Variants of a minibinder against cytochrome c oxidase assembly factor 7

The target is cytochrome c oxidase assembly factor 7 from Neognathae.

Target sequence: MLQSREHPCVLECPYNNLLVSLSTGGLDPDLKAAYNSFMKSCEKGGKKSVNACHSVGLLAHDGRVNDDKPDPVVARDYYTKACDGNFAPSCFNLSVIYLQGAPGVPKDMNHALKYSLKGCELGHIWACANASRMYKLGDGIEKNDAKAEDLKNRAKQLHKEQKEASSSLTFGE

Starting binder sequence: MSAEERRLERFKELFKEFWRKVLGEDEEFDQLFEENFAGMDIEELRHLVEIFRNIFPDFFAELDQ

Modelled complex:
């Protein structure tokens, strides 16, 4: 708890769900205030807006700010904003929503592939793995073994580069 | 080991089996997943379990047993 308050990436950390609740006994009004602040920051634009857009997506997807009721439509909309701003983790989360489908967000394999490919291009290893799978199996799209192999190899190459660049094993930011 | 801990460990094994079946045997890819799991806390791993159970329920159905 004390260490998480001193963490340098509280507002822009890829694990925002892990850092949002610091209140005694669970969720608190500060969570809703943080959510509203992220929404305003996201809509303001600029370089910091993509992290805020992603944070709104996480909180809406989780549902804690909405009486434990996930809001996949809001999650999809804000992940899309973050992914359009080249924030790789949002591209992957967005692709997952389209793979599964959700109330108000029909399953859409073309969008799932589109956003997995963008996440992969931006360095997100899990997005590469999913795009590889979709091409290998022809999952709602035309099968393509050569692209599947290329994407698998890109995931492995990204892993090697991220290990060499940092002692921290942070993926897909 | 608690029942939840056994379930999460079983998920990690199924996850690697899933990707081996889909993309073929690849020791480097297995290593990638092991290192990714080591970097996750328990909440992140629970979320990953729910994601894959929902997308690929037939493959991960035994986790419901």

All structures and mutational effects described here are computed predictions, not experimental measurements.

The binder mutant L32Y+E44T+I55V is far less likely to bind than the starting baseline, by the model. Originally, these positions meet target I125 and H159, Y15, and L99, respectively. The mutant cannot be placed reliably, so crowding by tyrosine is only one possible cause.

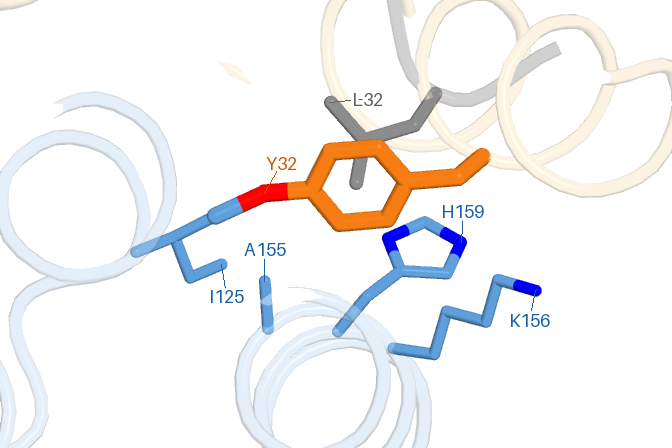
L32Y is shown near target I125 and H159, with the old side chain gray, the new one orange and target residues blue. Each close-up shows one of several predicted models, with close polar atoms joined by dashes; the text goes by what most predictions agree on, which may be fewer bonds.

F15M+F37L comes out ahead in the prediction and becomes the baseline. Methionine keeps the contact with target W126, while leucine settles against this ring, which binder F37 only grazed. Binder F52 also reaches it, suggesting that less rigid side chains fit better around the tryptophan.

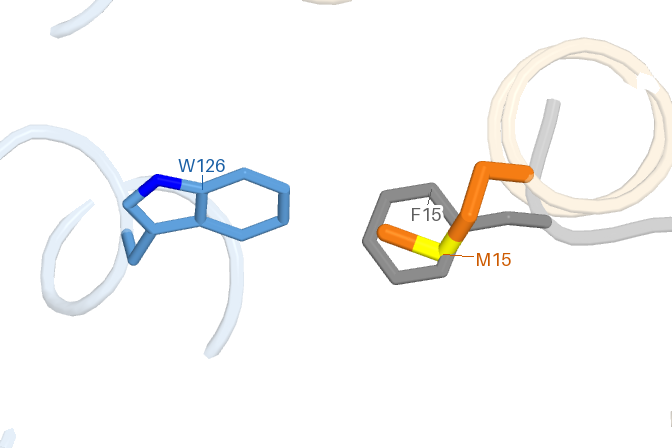
F15M is shown beside target W126.

Adding G39R+F52Y makes binding more likely, by the model, and both mutations are kept. Arginine brushes target H7 and H159, and tyrosine stays against target W126. Binder M40 gains contact with target V10, and binder H47 hydrogen-bonds to target E12, so the benefit may be indirect.

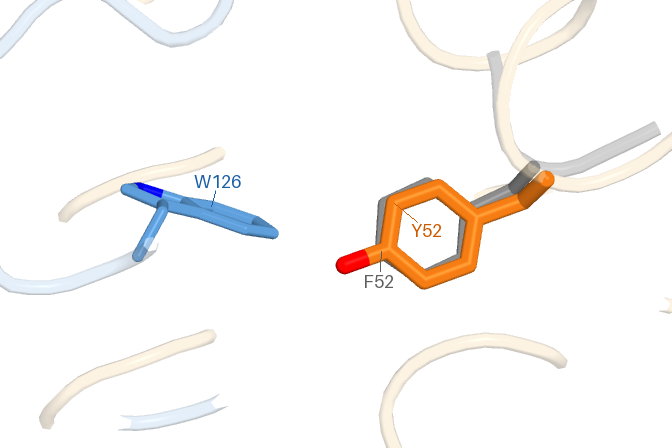
F52Y is shown beside target W126.

M15L+D26W falls far behind in the prediction. In the baseline, binder M15 touches target W126, and the loop residue D26 forms salt bridges with target K152 and K156. Tryptophan cannot replace that charge pairing, which may explain why no dependable complex emerges.

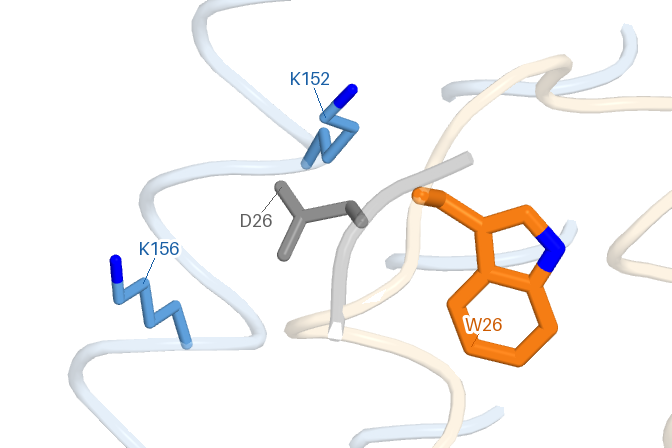
D26W is shown with target K152 and K156.

With E28K+R39K+L48K, the model makes binding much less likely. The mutant's placement is uncertain, but two changes look chemically unfavorable. One reverses a charge beside target K156, and another puts a charge where binder L48 lay against target W126.

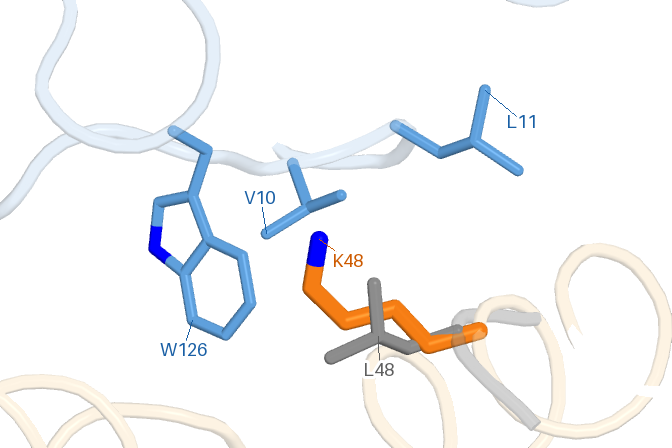
L48K is overlaid on the baseline pose near target V10, L11 and W126.

R39K+E43R comes out about level and is not adopted. Lysine gives up the faint contacts of binder R39, and the new arginine only skims target L22. Both positions seem peripheral, which points away from R39K as the cause of the preceding loss.

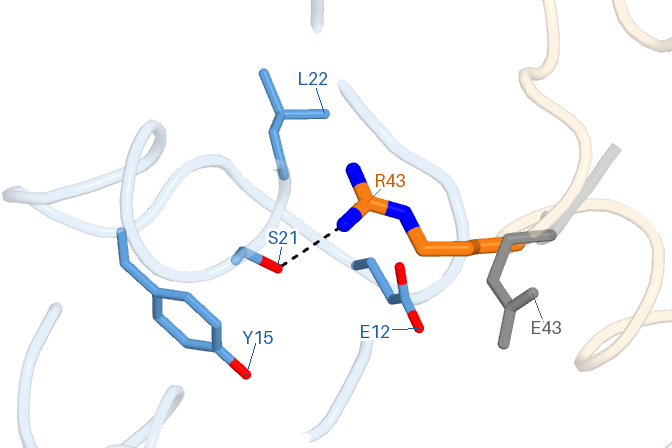
E43R is shown near target Y15, S21 and L22.

The prediction puts E35Y+F56E behind the baseline. Tyrosine still touches target H159 and K163, but loses glutamate's hydrogen bond to the first and salt bridge to the second. Binder position 56 trades aromatic packing against target R133 for a salt bridge, apparently too little compensation.

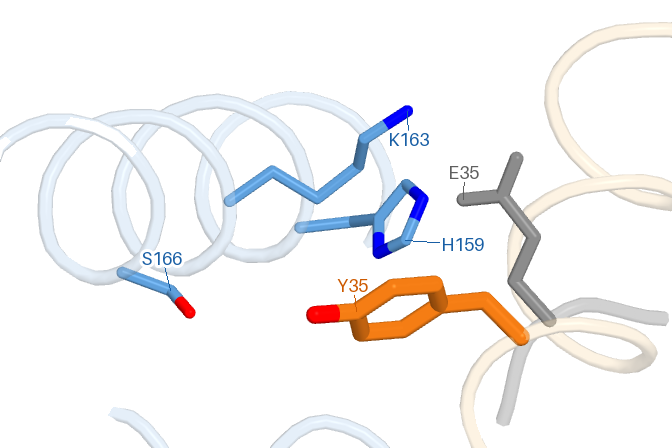
E35Y is shown with target H159, K163 and S166.

E35Q+F56W is far less likely to bind, by the model. Neutral glutamine keeps the hydrogen bond to target H159 but loses the salt bridge to K163, while tryptophan stays against target R133. Contacts with target V10 and E12 also vanish, so the missing charge may be only part of the cost.

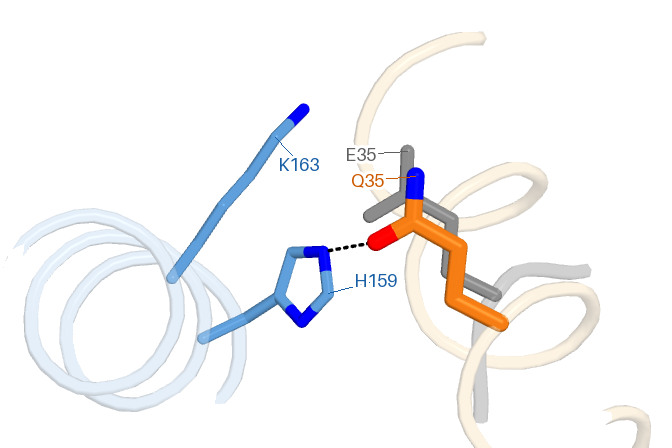
E35Q is shown with target H159 and K163.

V22I+F33V+I55L comes out far ahead in the prediction and becomes the baseline. Isoleucine retains target R133 and L137, valine keeps target W126 but releases A129, and leucine adds target V96 to L99 and Q100. Binder W19 now reaches target W126, and binder L48 reaches target F92. Better nonpolar packing plausibly outweighs a lost backbone hydrogen bond to target K152, though no single mutation can be credited.

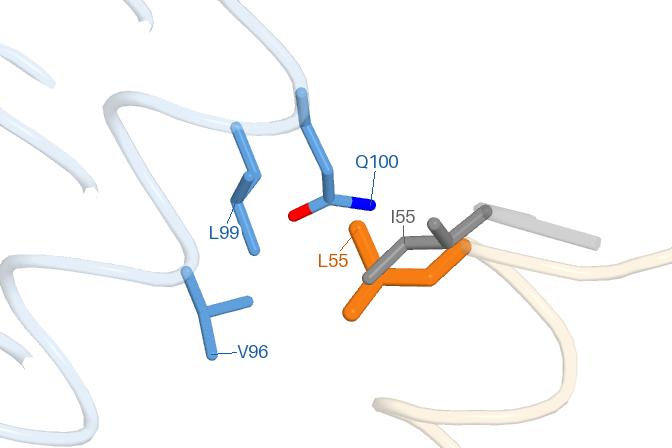
I55L is shown with target V96, L99 and Q100.

By the model, F18N+I51F is much less likely to bind. Asparagine loses the contact that binder F18 made with target R133, and the ring at binder position 51 keeps target V96 but not F92. The binder shifts, and its M15 and L37 leave target W126, suggesting a widely disturbed fit.

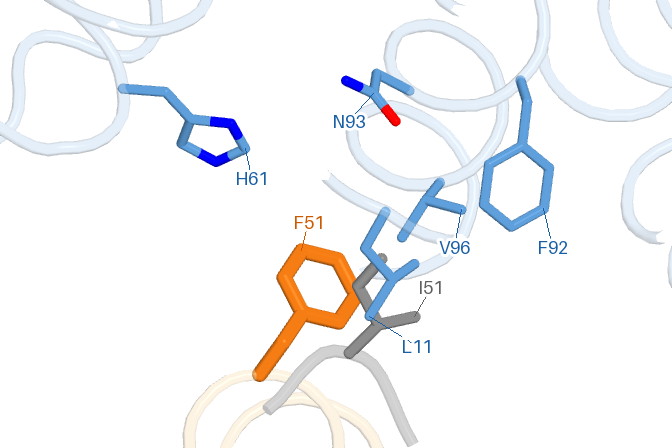
I51F is shown near target F92, N93 and V96.

D26E+E44Q+F56L lands far behind in the prediction. In the baseline, binder D26 pairs with target K152 and K156, E44 grazes target Y15, and F56 rests on target R133. A longer acid or a missing ring could be responsible, but there is no trustworthy structure to settle the question.

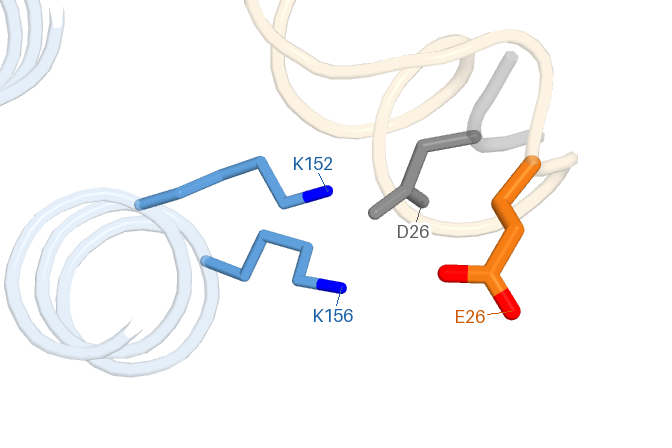
D26E is overlaid on the baseline pose beside target K152 and K156.

N36M+M40W makes binding less likely, by the model. Methionine spreads across target I125, W126 and H159, and tryptophan firms up a marginal contact with W126. However, the hydrogen bond from binder N36 to that target residue disappears, along with some packing at target F92, V96 and R133. The added bulk apparently fails to repay these losses.

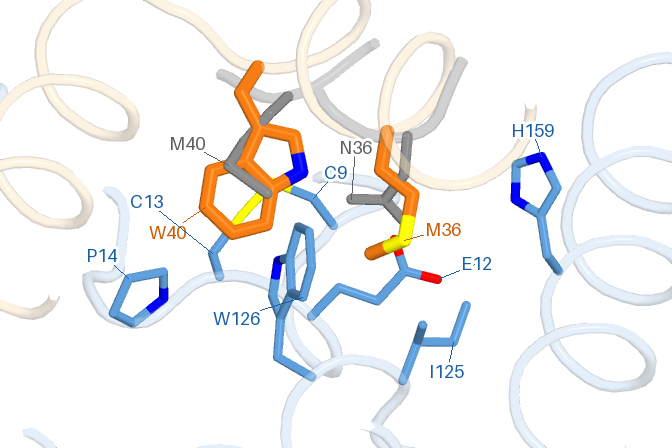
N36M+M40W is shown near target P14, I125, W126 and H159.

The prediction places E35D+L37A far behind. Aspartate preserves the interactions with target H159 and K163, whereas alanine no longer reaches target W126. Binder L48 also loses target F92 and W126. Thinner hydrophobic packing seems the likelier cause, although the shorter acid may contribute.

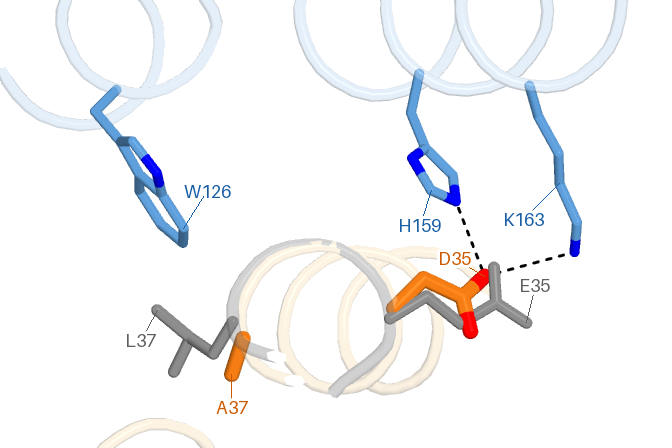
E35D+L37A is shown with target W126, H159 and K163.

L23F+E44R+H47Y is about as likely to bind as the baseline, by the model, and is not kept. Arginine makes a backbone hydrogen bond with target Y15, and tyrosine hydrogen-bonds to target N93 where histidine bonded to Y15. Phenylalanine loses target K136, and contacts with target L137 and K160 lapse elsewhere, perhaps cancelling the gains.

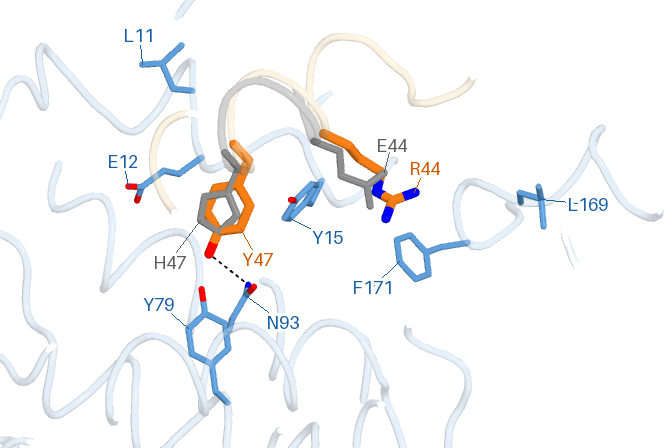
E44R+H47Y is shown near target E12, Y15 and N93.

W19Y+I22N+H47I leaves the prediction essentially unchanged, and the baseline stands. Tyrosine holds target W126 and A129 but releases R133, which binder L23 now touches. Asparagine still meets target R133 and L137, and isoleucine exchanges a hydrogen bond to target Y15 for contact with L18. These sites seem to accept varied chemistry.

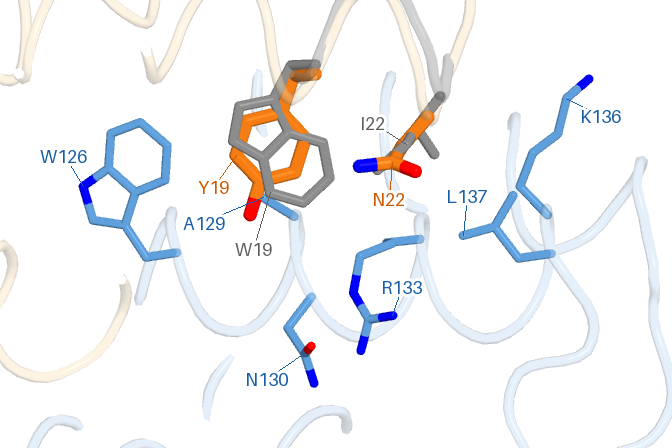
W19Y+I22N is shown with target W126, A129, R133 and L137.

For L32R+D41T, binding is far less likely, by the model. Binder D41 hardly meets target N16, whereas binder L32 nestles among target I125, A155, K156 and H159. No reliable arrangement is found, plausibly because arginine brings a positive charge into a snug site beside a lysine.

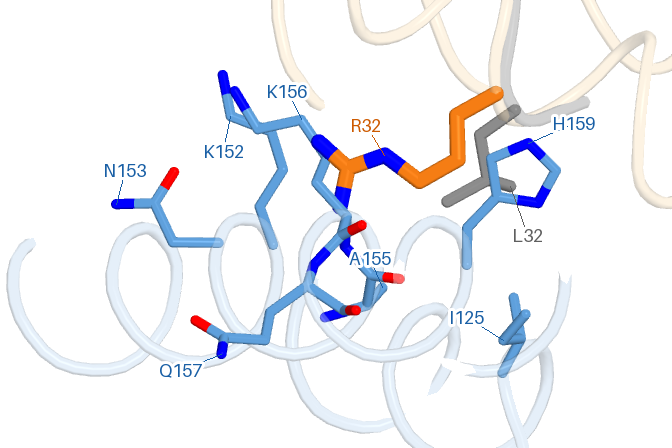
L32R is overlaid on the baseline pose among target I125, A155, K156 and H159.

F29W+F56M comes out behind in the prediction. Tryptophan adds target A129 and A155 to the existing contacts with K152 and K156, but methionine lets go of target R133. Binder L55 also loses target V96 and Q100, so loosening at this end may outweigh the larger ring's reach.

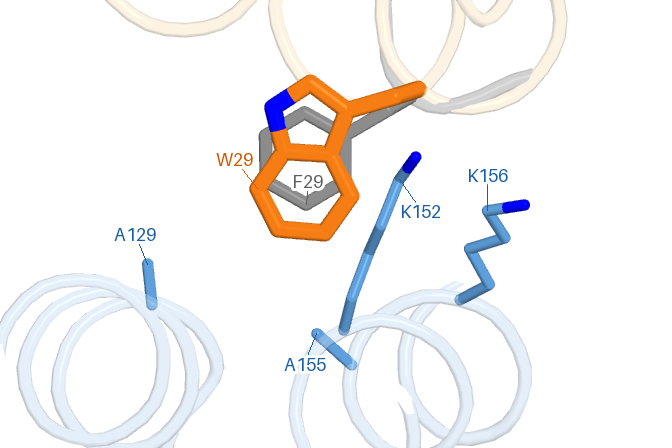
F29W is shown with target A129, K152, A155 and K156.

The best design overall, far ahead of the start in the prediction, carries F15M+V22I+F33V+L37 in place of F37, together with G39R+F52Y+I55L.

Final binder sequence: MSAEERRLERFKELMKEFWRKILGEDEEFDQLVEENLARMDIEELRHLVEIYRNLFPDFFAELDQ

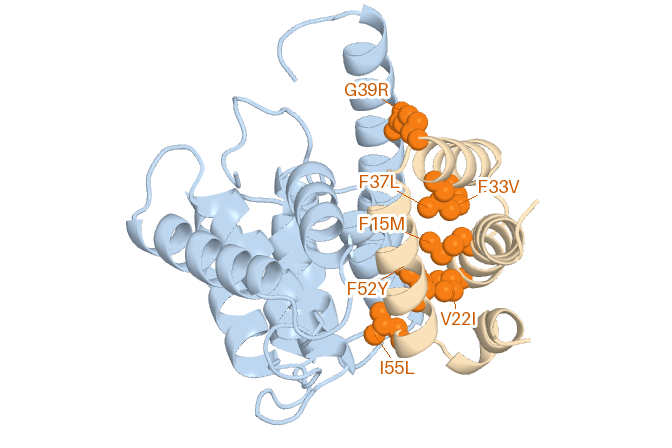
The final complex is shown with the target pale blue, the binder pale orange and side chains that differ from the start as orange spheres.

The predictions favor a binder that surrounds target W126 with well-fitted nonpolar side chains, here M15, W19, V33, L37 and L48, plus a hydrogen bond from N36. Aliphatic binder residues L48, I51 and L55 cover the target's F92, V96 and L99, and binder L32 fills the site beside target I125. Phenylalanines at binder positions 18 and 56 suit target R133. The target's lysines favor acids, with binder D26 and E28 facing K152, K156 and K160, and binder E35 facing K163.

Binder positions 19, 22, 23, 39, 43, 44 and 47 tolerate some variation. The predictions disfavor positive charge at binder positions 28, 32 and 48, a bulky ring at 51, shrinking L37, and replacing F18, D26, E35, N36 or F56. Because the mutations come in groups, each of these preferences remains an inference.